# A Helical Minibinder Against a Cyclic Nucleotide-Binding Domain

A leucine on one of the target's helices gave this site its character, offering a nonpolar side chain just ahead of a long, alanine-rich stretch. The target was a cyclic nucleotide-binding domain-containing protein from Actinomycetota, possibly represented here by a single domain, and the binder was a minibinder of 78 residues.

Target sequence: MRLRKDAKIEMLRRVPLFKECTKQQFQSIASVADELDWPQGRPIARQGESGREFVIIVEGSTDVTIDSKKVGSLGAGDFFGEMSLLTHQPRIATVTPMSPLRVLVITERAFSGLLRSDSAIQSKVLAAVAARAAANEAILGQQ

Starting binder: ESEEEKNRKLFKKAKKIVKKWSKERDPEDKKEAVKILKKLPINFLAKFFAFAAKALAKNNKDYDPEDFLEFAKEVVEQ

Modelled complex:
Amino acid sequence: MRLRKDAKIEMLRRVPLFKECTKQQFQSIASVADELDWPQGRPIARQGESGREFVIIVEGSTDVTIDSKKVGSLGAGDFFGEMSLLTHQPRIATVTPMSPLRVLVITERAFSGLLRSDSAIQSKVLAAVAARAAANEAILGQQ
Amino acid sequence: ESEEEKNRKLFKKAKKIVKKWSKERDPEDKKEAVKILKKLPINFLAKFFAFAAKALAKNNKDYDPEDFLEFAKEVVEQ
């Protein structure tokens, strides 16, 4: 099911990453964001695979695993895919829905444009990168 | 010298300083690393945070993620 541009903008307004965006920025993001439903239990990102999309969770919940070990979870308002886009490396984790998902998918080019145009988004994405790196190493290092 | 090559040099320099800081915890090394990292674009910073978390976990028996997160906060602040 496809949402109108106005409904996509309302979804985007609820995402903490974009709360400081202007109306024009929301319109630009909505024009390049694809809405997608994804089934429970089927990984939406797989560790070791190439990924070129930034994914925002609008509804639902996921588990995040590295080498089959749970390192976290993501739900509505959260995002993933930033690491492989920013580092040009394969996916570092597997993201598995624990419920049906609704997501917005943004291409690598559009994502790069957002980061260049908005220092607040850039800082929030970097903070998420740092937090995830620390959590992953803390959990994986417990072996 | 290209912007990419300049960034690679800064990245290598920051990696050396953070490895030393992860072992010795000299606050002047932390300060210098933050200064260099603030000059780097986001793609280099993302690579650096993955490296730094791993370096701290490997070289610090009592690795505290909060120490790394405080460091990262200083880097991303205006």

That leucine was L126, and the starting binder surrounded it with I42, L45 and F49 from helix 3 and V76 from helix 4. The site extended to the target's L86 and T87 on one side, and along A130, A133 and A134 to E137 on the other.

All structures and binding effects described here were computed, and none was measured. Each mutant was built on the best design so far, called the template, and compared with it.

## Helix 3 against L126 and T87

The binder was first altered by L to E at position 45, and its predicted grip on the target loosened. L45 had rested against the target's L126, whereas the mutant had no reliable modelled pose. A carboxylate is costly to strip of water, and a leucine neighbour probably offered nothing in return. The template was kept.

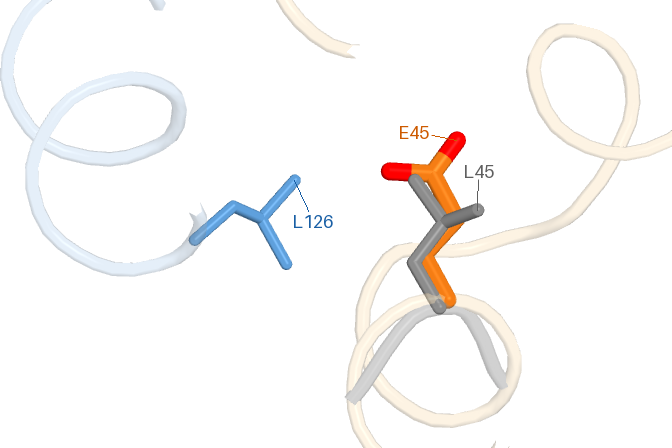
L to E at position 45 beside the target's L126, with the old side chain gray, the new one orange and target residues blue. The close-ups each come from a single predicted structure, whose polar contacts are dashed; the text follows the consensus of the predictions, so the two can differ.

Substituting K to L at position 47 brought a predicted gain in affinity. Both side chains lay against the target's T87, while the binder's L69 lost touch with A131. Leucine may have suited the threonine's methyl group without bringing a charge to the interface. This mutant became the template.

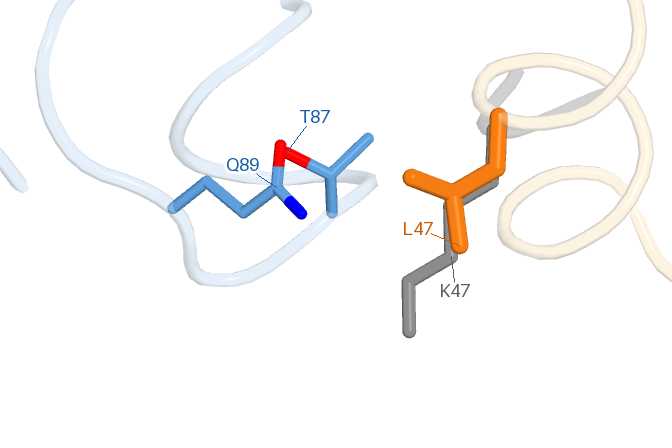
K to L at position 47, with the target's T87 and Q89.

Combining N to Y at position 43, F to L at position 49 and F to Y at position 68 sharply reduced predicted binding. In the template, N43 had met the target's L86, F49 had covered L126, V129 and A130, and F68 had lain over A130, A133 and A134. The mutant could not be placed with confidence. Losing one ring and adding a hydroxyl to the other may have spoiled the nonpolar fit, but no single substitution could be blamed, and none was kept.

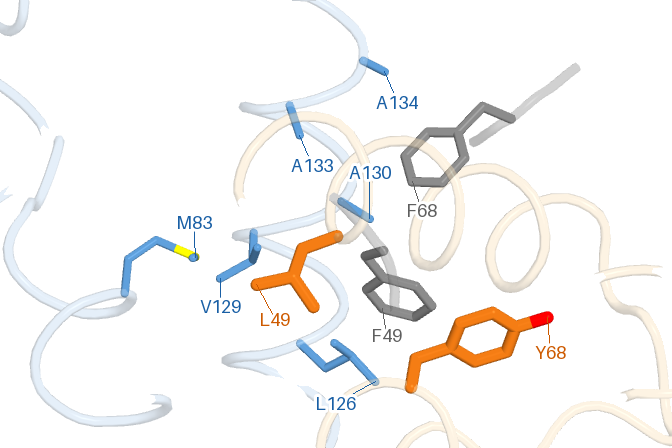
F to L at position 49 and F to Y at position 68, with target residues including L126, A130 and A134.

## Helices 3 and 4 along the alanine-rich face

With L to V at position 69 and V to Q at position 76, binding was expected to increase. L69 had touched the target's A130 and A134, whereas V69 met A131. Q76 stayed against L126, as the valine had. Elsewhere, the binder's A57 reached E137, and Y63 settled on A134 and hydrogen-bonded to its backbone, although I42 left L115. Helix 4 may have seated differently, through either substitution or both. Both were carried forward.

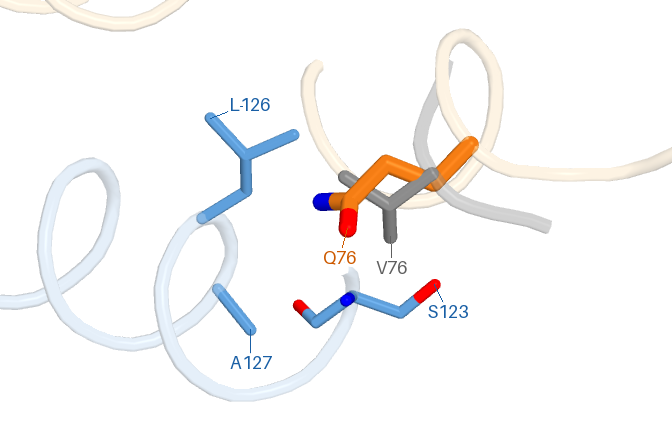
V to Q at position 76, with the target's S123, L126 and A127.

Changing A to V at position 50 tightened the modelled grip. The alanine had only grazed the target's M83 and A133, and the valine brushed V129 and A133 just as lightly. Its extra methyl groups may have filled a little space, though the contacts hardly explained the gain. V50 joined the template.

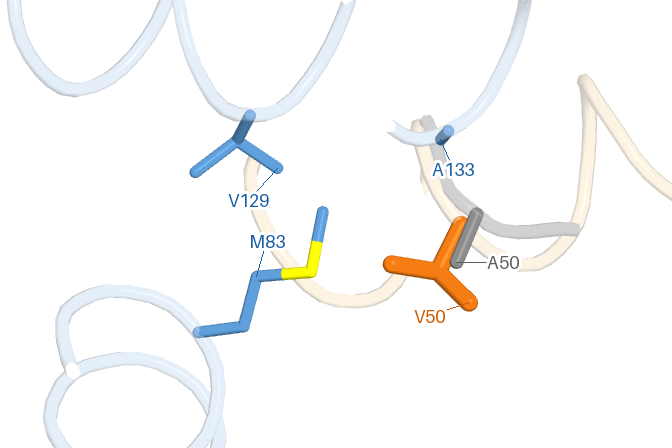
A to V at position 50, with the target's M83, V129 and A133.

The mutant with P to N at position 65 showed a predicted loss in affinity. P65, in helix 4, had lain against the target's A134 and A138, and asparagine retained only A134. The binder also lost the contacts of A57 with E137 and V69 with A131, along with the hydrogen bond from Y63 to A134. Proline's rigid, nonpolar ring probably helped position this whole region, so it stayed.

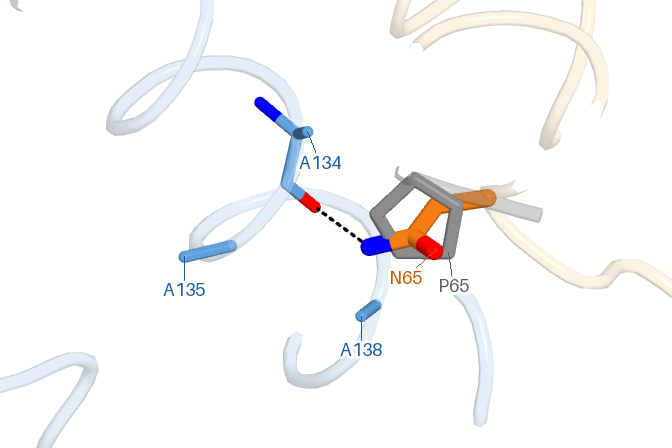
P to N at position 65, with the target's A134, A135 and A138.

On this template, L to E at position 45 greatly reduced predicted binding. The glutamate remained against the target's L126, and the binder's N43 picked up H88. Contact alone was evidently insufficient, presumably because a charged group now sat on a hydrocarbon surface. L45 was retained.

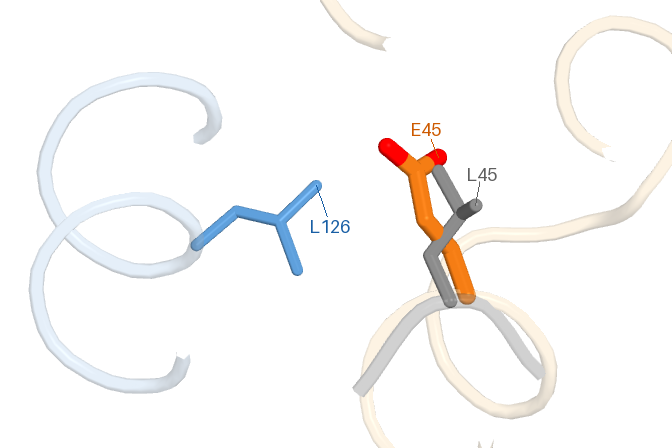
L to E at position 45, with the target's L126.

With S to T at position 2, A to E at position 55 and A to V at position 57, binding was expected to rise. Positions 2 and 55 had no lasting contact with the target before or after. V57 lay against E137 as alanine had, perhaps covering more of its hydrocarbon stem. The binder's A53 gained E137, P65 gained A131 and A72 gained L126, while Y63 and P65 no longer rested on A138. The credit could not be divided, and all three entered the template.

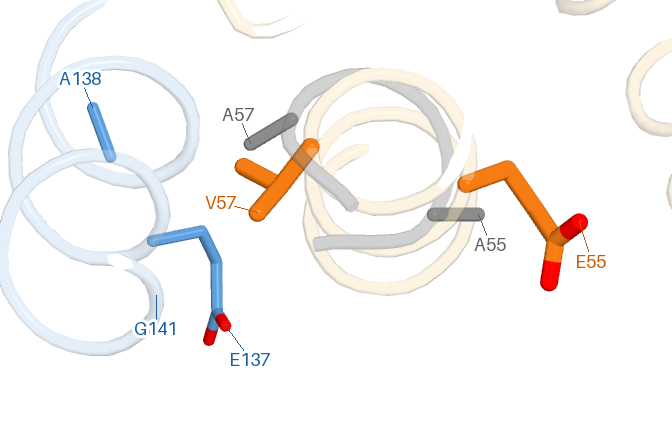
A to V at position 57 and A to E at position 55, with the target's E137, A138 and G141.

## The L126 patch and the wider binder

Altering the binder by L to F at position 45, F to Y at position 49 and Y to I at position 63 severely loosened its predicted grip. L45 and F49 had shared the target's L126, with F49 also on A130, and Y63 had hydrogen-bonded to the backbone of A134 and A138. No dependable pose emerged for the mutant. Added bulk and a hydroxyl may have crowded L126, but the effects were inseparable, and the template stood.

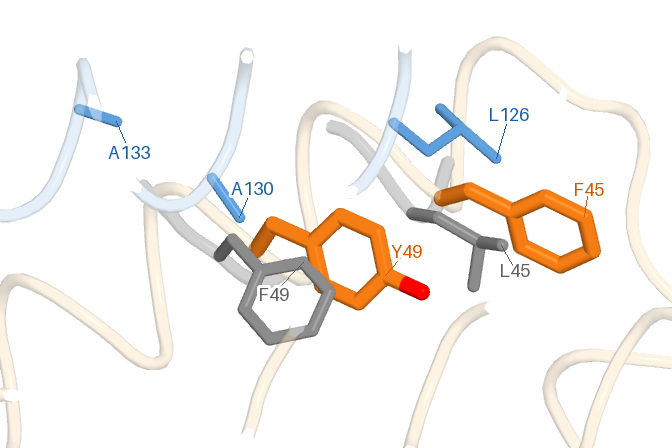
F to Y at position 49 and L to F at position 45, with the target's L126, A130 and A133.

Substituting S to A at position 22 gave a large predicted loss in affinity. Neither residue, in the binder's helix 1, made steady contact with the target, so the interface offered no explanation. An effect on the binder's own fold was conceivable. S22 was kept.

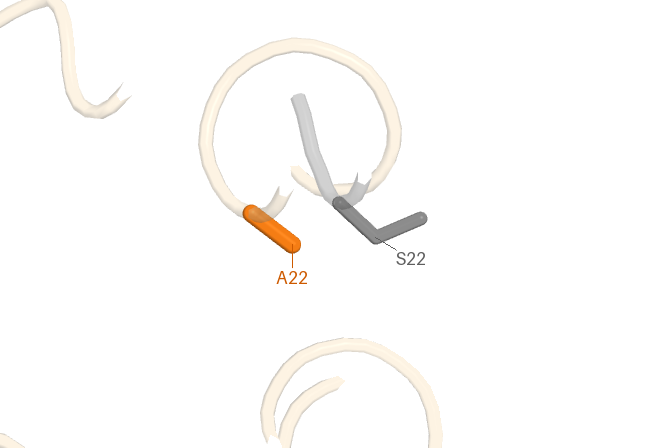
S to A at position 22, with no target residue near enough to be drawn.

Introduced into this template, L to E at position 45 cut predicted binding steeply. E45 still touched the target's L126, but the binder's I42 came away from L115 and L126, and P65 from A131. The charge seemed to disturb the surrounding packing as well as its own position, and it was discarded.

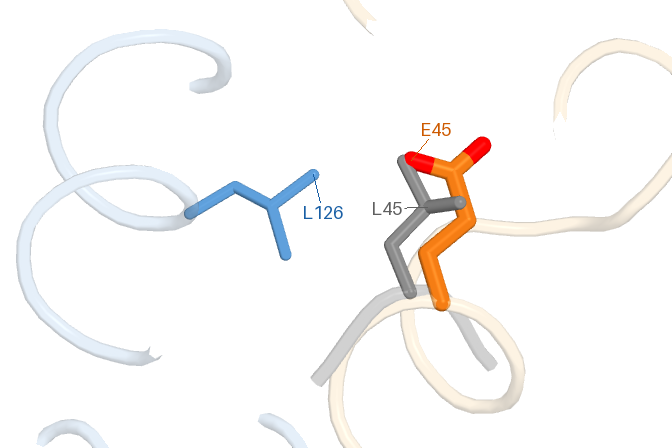
L to E at position 45, next to the target's L126.

With I to L at position 42, binding was expected to fall markedly. Isoleucine had reached the target's L86, L115, Q122 and L126. Leucine missed L115, and the binder's A72 lost L126. Because the two side chains are isomers, the position of the branch probably mattered more than hydrophobicity. I42 remained.

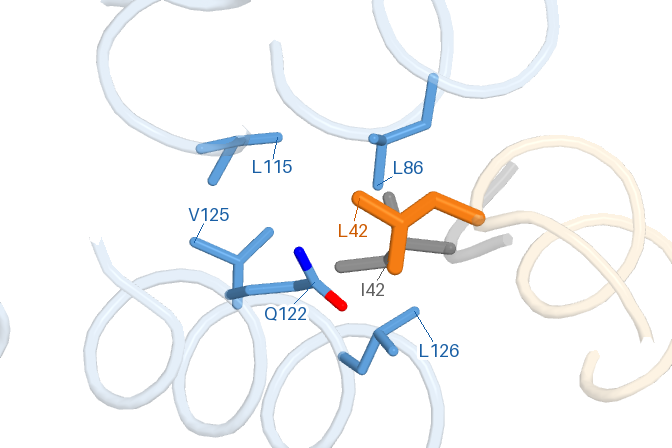
I to L at position 42, with the target's L86, L115, Q122, V125 and L126.

## The flanks at T87 and E137

Changing L to M at position 47 left the predicted grip essentially as it was. Methionine lay against the target's T87 just as leucine had, suggesting that either nonpolar side chain could serve there. The template kept L47.

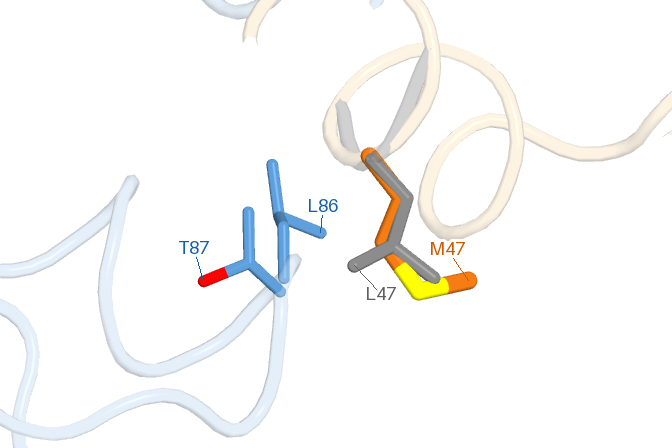
L to M at position 47, with the target's L86 and T87.

Pairing L to E at position 45 with K to R at position 58 produced a large predicted loss in affinity. R58 formed a salt bridge with the target's E137, where lysine had made no steady contact, but E45 only skimmed L126. The binder's N43 gained H88 and V57 gained A138, while I42 lost L115, A53 lost E137 and Y63 lost its hydrogen bond to A134. The earlier mutants made E45 the likely cause, leaving the worth of R58 alone unknown. Neither was adopted.

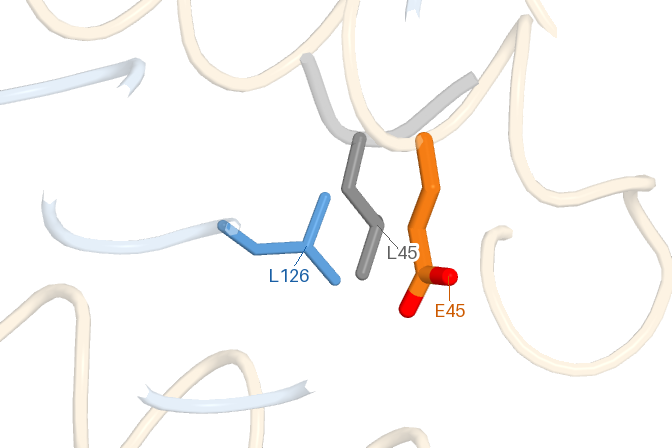
L to E at position 45, shown against the target's L126.

## The loop at A134 and the rim of the L126 patch

Substituting Y to V at position 63 improved predicted binding. This loop residue gave up its hydrogen bonds to the target's backbone at A134 and A138, yet stayed against A134. Those bonds were apparently dispensable, and a compact side chain may have fitted more easily. Isoleucine had been tried here only alongside other substitutions, so it provided no fair comparison. V63 entered the template.

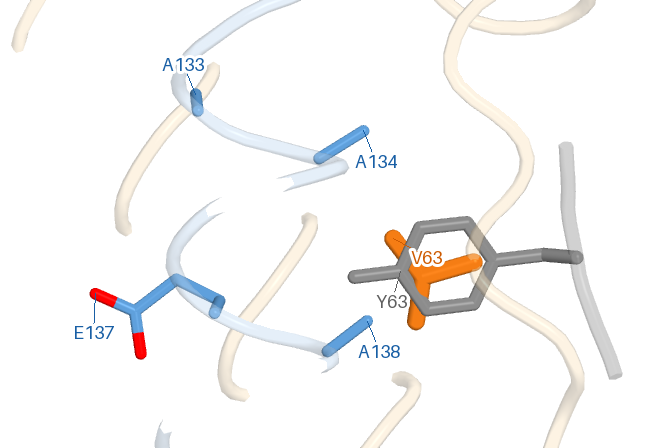
Y to V at position 63, with the target's A133, A134, E137 and A138.

With I to L at position 42, L to K at position 45 and Q to V at position 76, binding was expected to decrease. L42 kept the isoleucine's partners, this time including the target's L115, and K45 stayed on L126. Q76 had by now acquired a hydrogen bond to S123. Valine lost that bond and L126, lying instead against S119, Q122 and S123. The binder's N43 gained T87 and H88, and A46 gained T87, while A53 left E137 and P65 left A131 and A134. The altered branching, new charge and missing hydrogen bond could each have contributed. The template was unchanged.

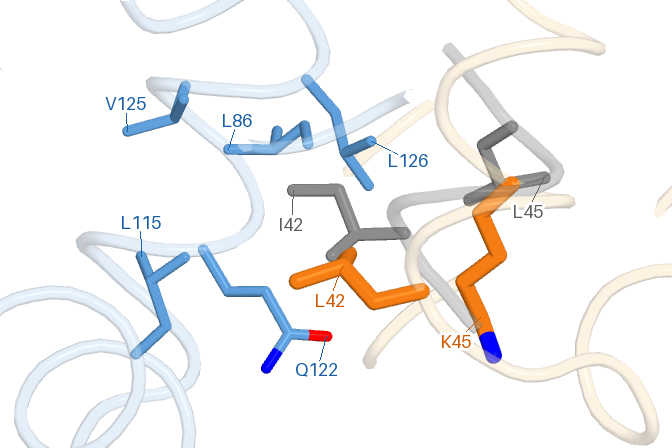
I to L at position 42 and L to K at position 45, with target residues including L86, L115 and L126.

## The interface as a whole

The best design carried T2, L47, V50, E55, V57, V63, V69 and Q76. It was predicted to bind far better than the starting binder, with a confidently modelled interface.

Final binder: ETEEEKNRKLFKKAKKIVKKWSKERDPEDKKEAVKILKKLPINFLALFFVFAAKELVKNNKDVDPEDFVEFAKEVQEQ

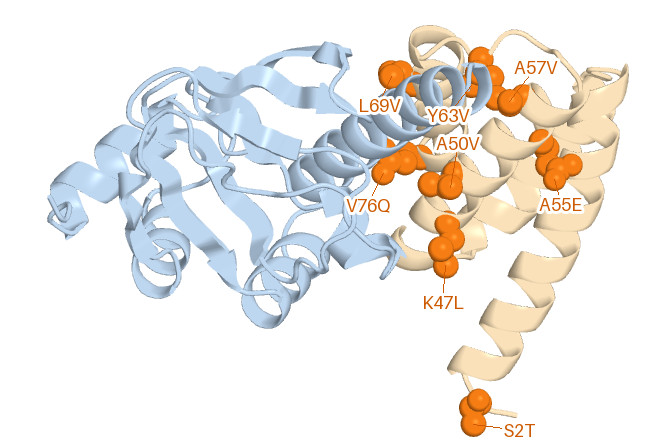
The final complex, with the target pale blue, the binder pale orange and side chains that differ from the start as orange spheres.

The predictions favored a closely fitted nonpolar cluster around the target's L126, built from the binder's I42, L45, F49 and A72, with Q76 at its rim hydrogen-bonded to S123. Against T87, they preferred leucine or methionine to lysine at position 47. Along the alanine-rich face toward E137, they favored P65, V50 and V63, while V57 and V69 were supported only in combination. F49 and F68 lay over this face, and mutants that replaced them fared badly, although neither was changed alone.

Above all, the predictions argued against glutamate at position 45, even when a salt bridge was added elsewhere. They also disfavored leucine at position 42, asparagine at position 65 and, for reasons the contacts did not reveal, alanine at position 22.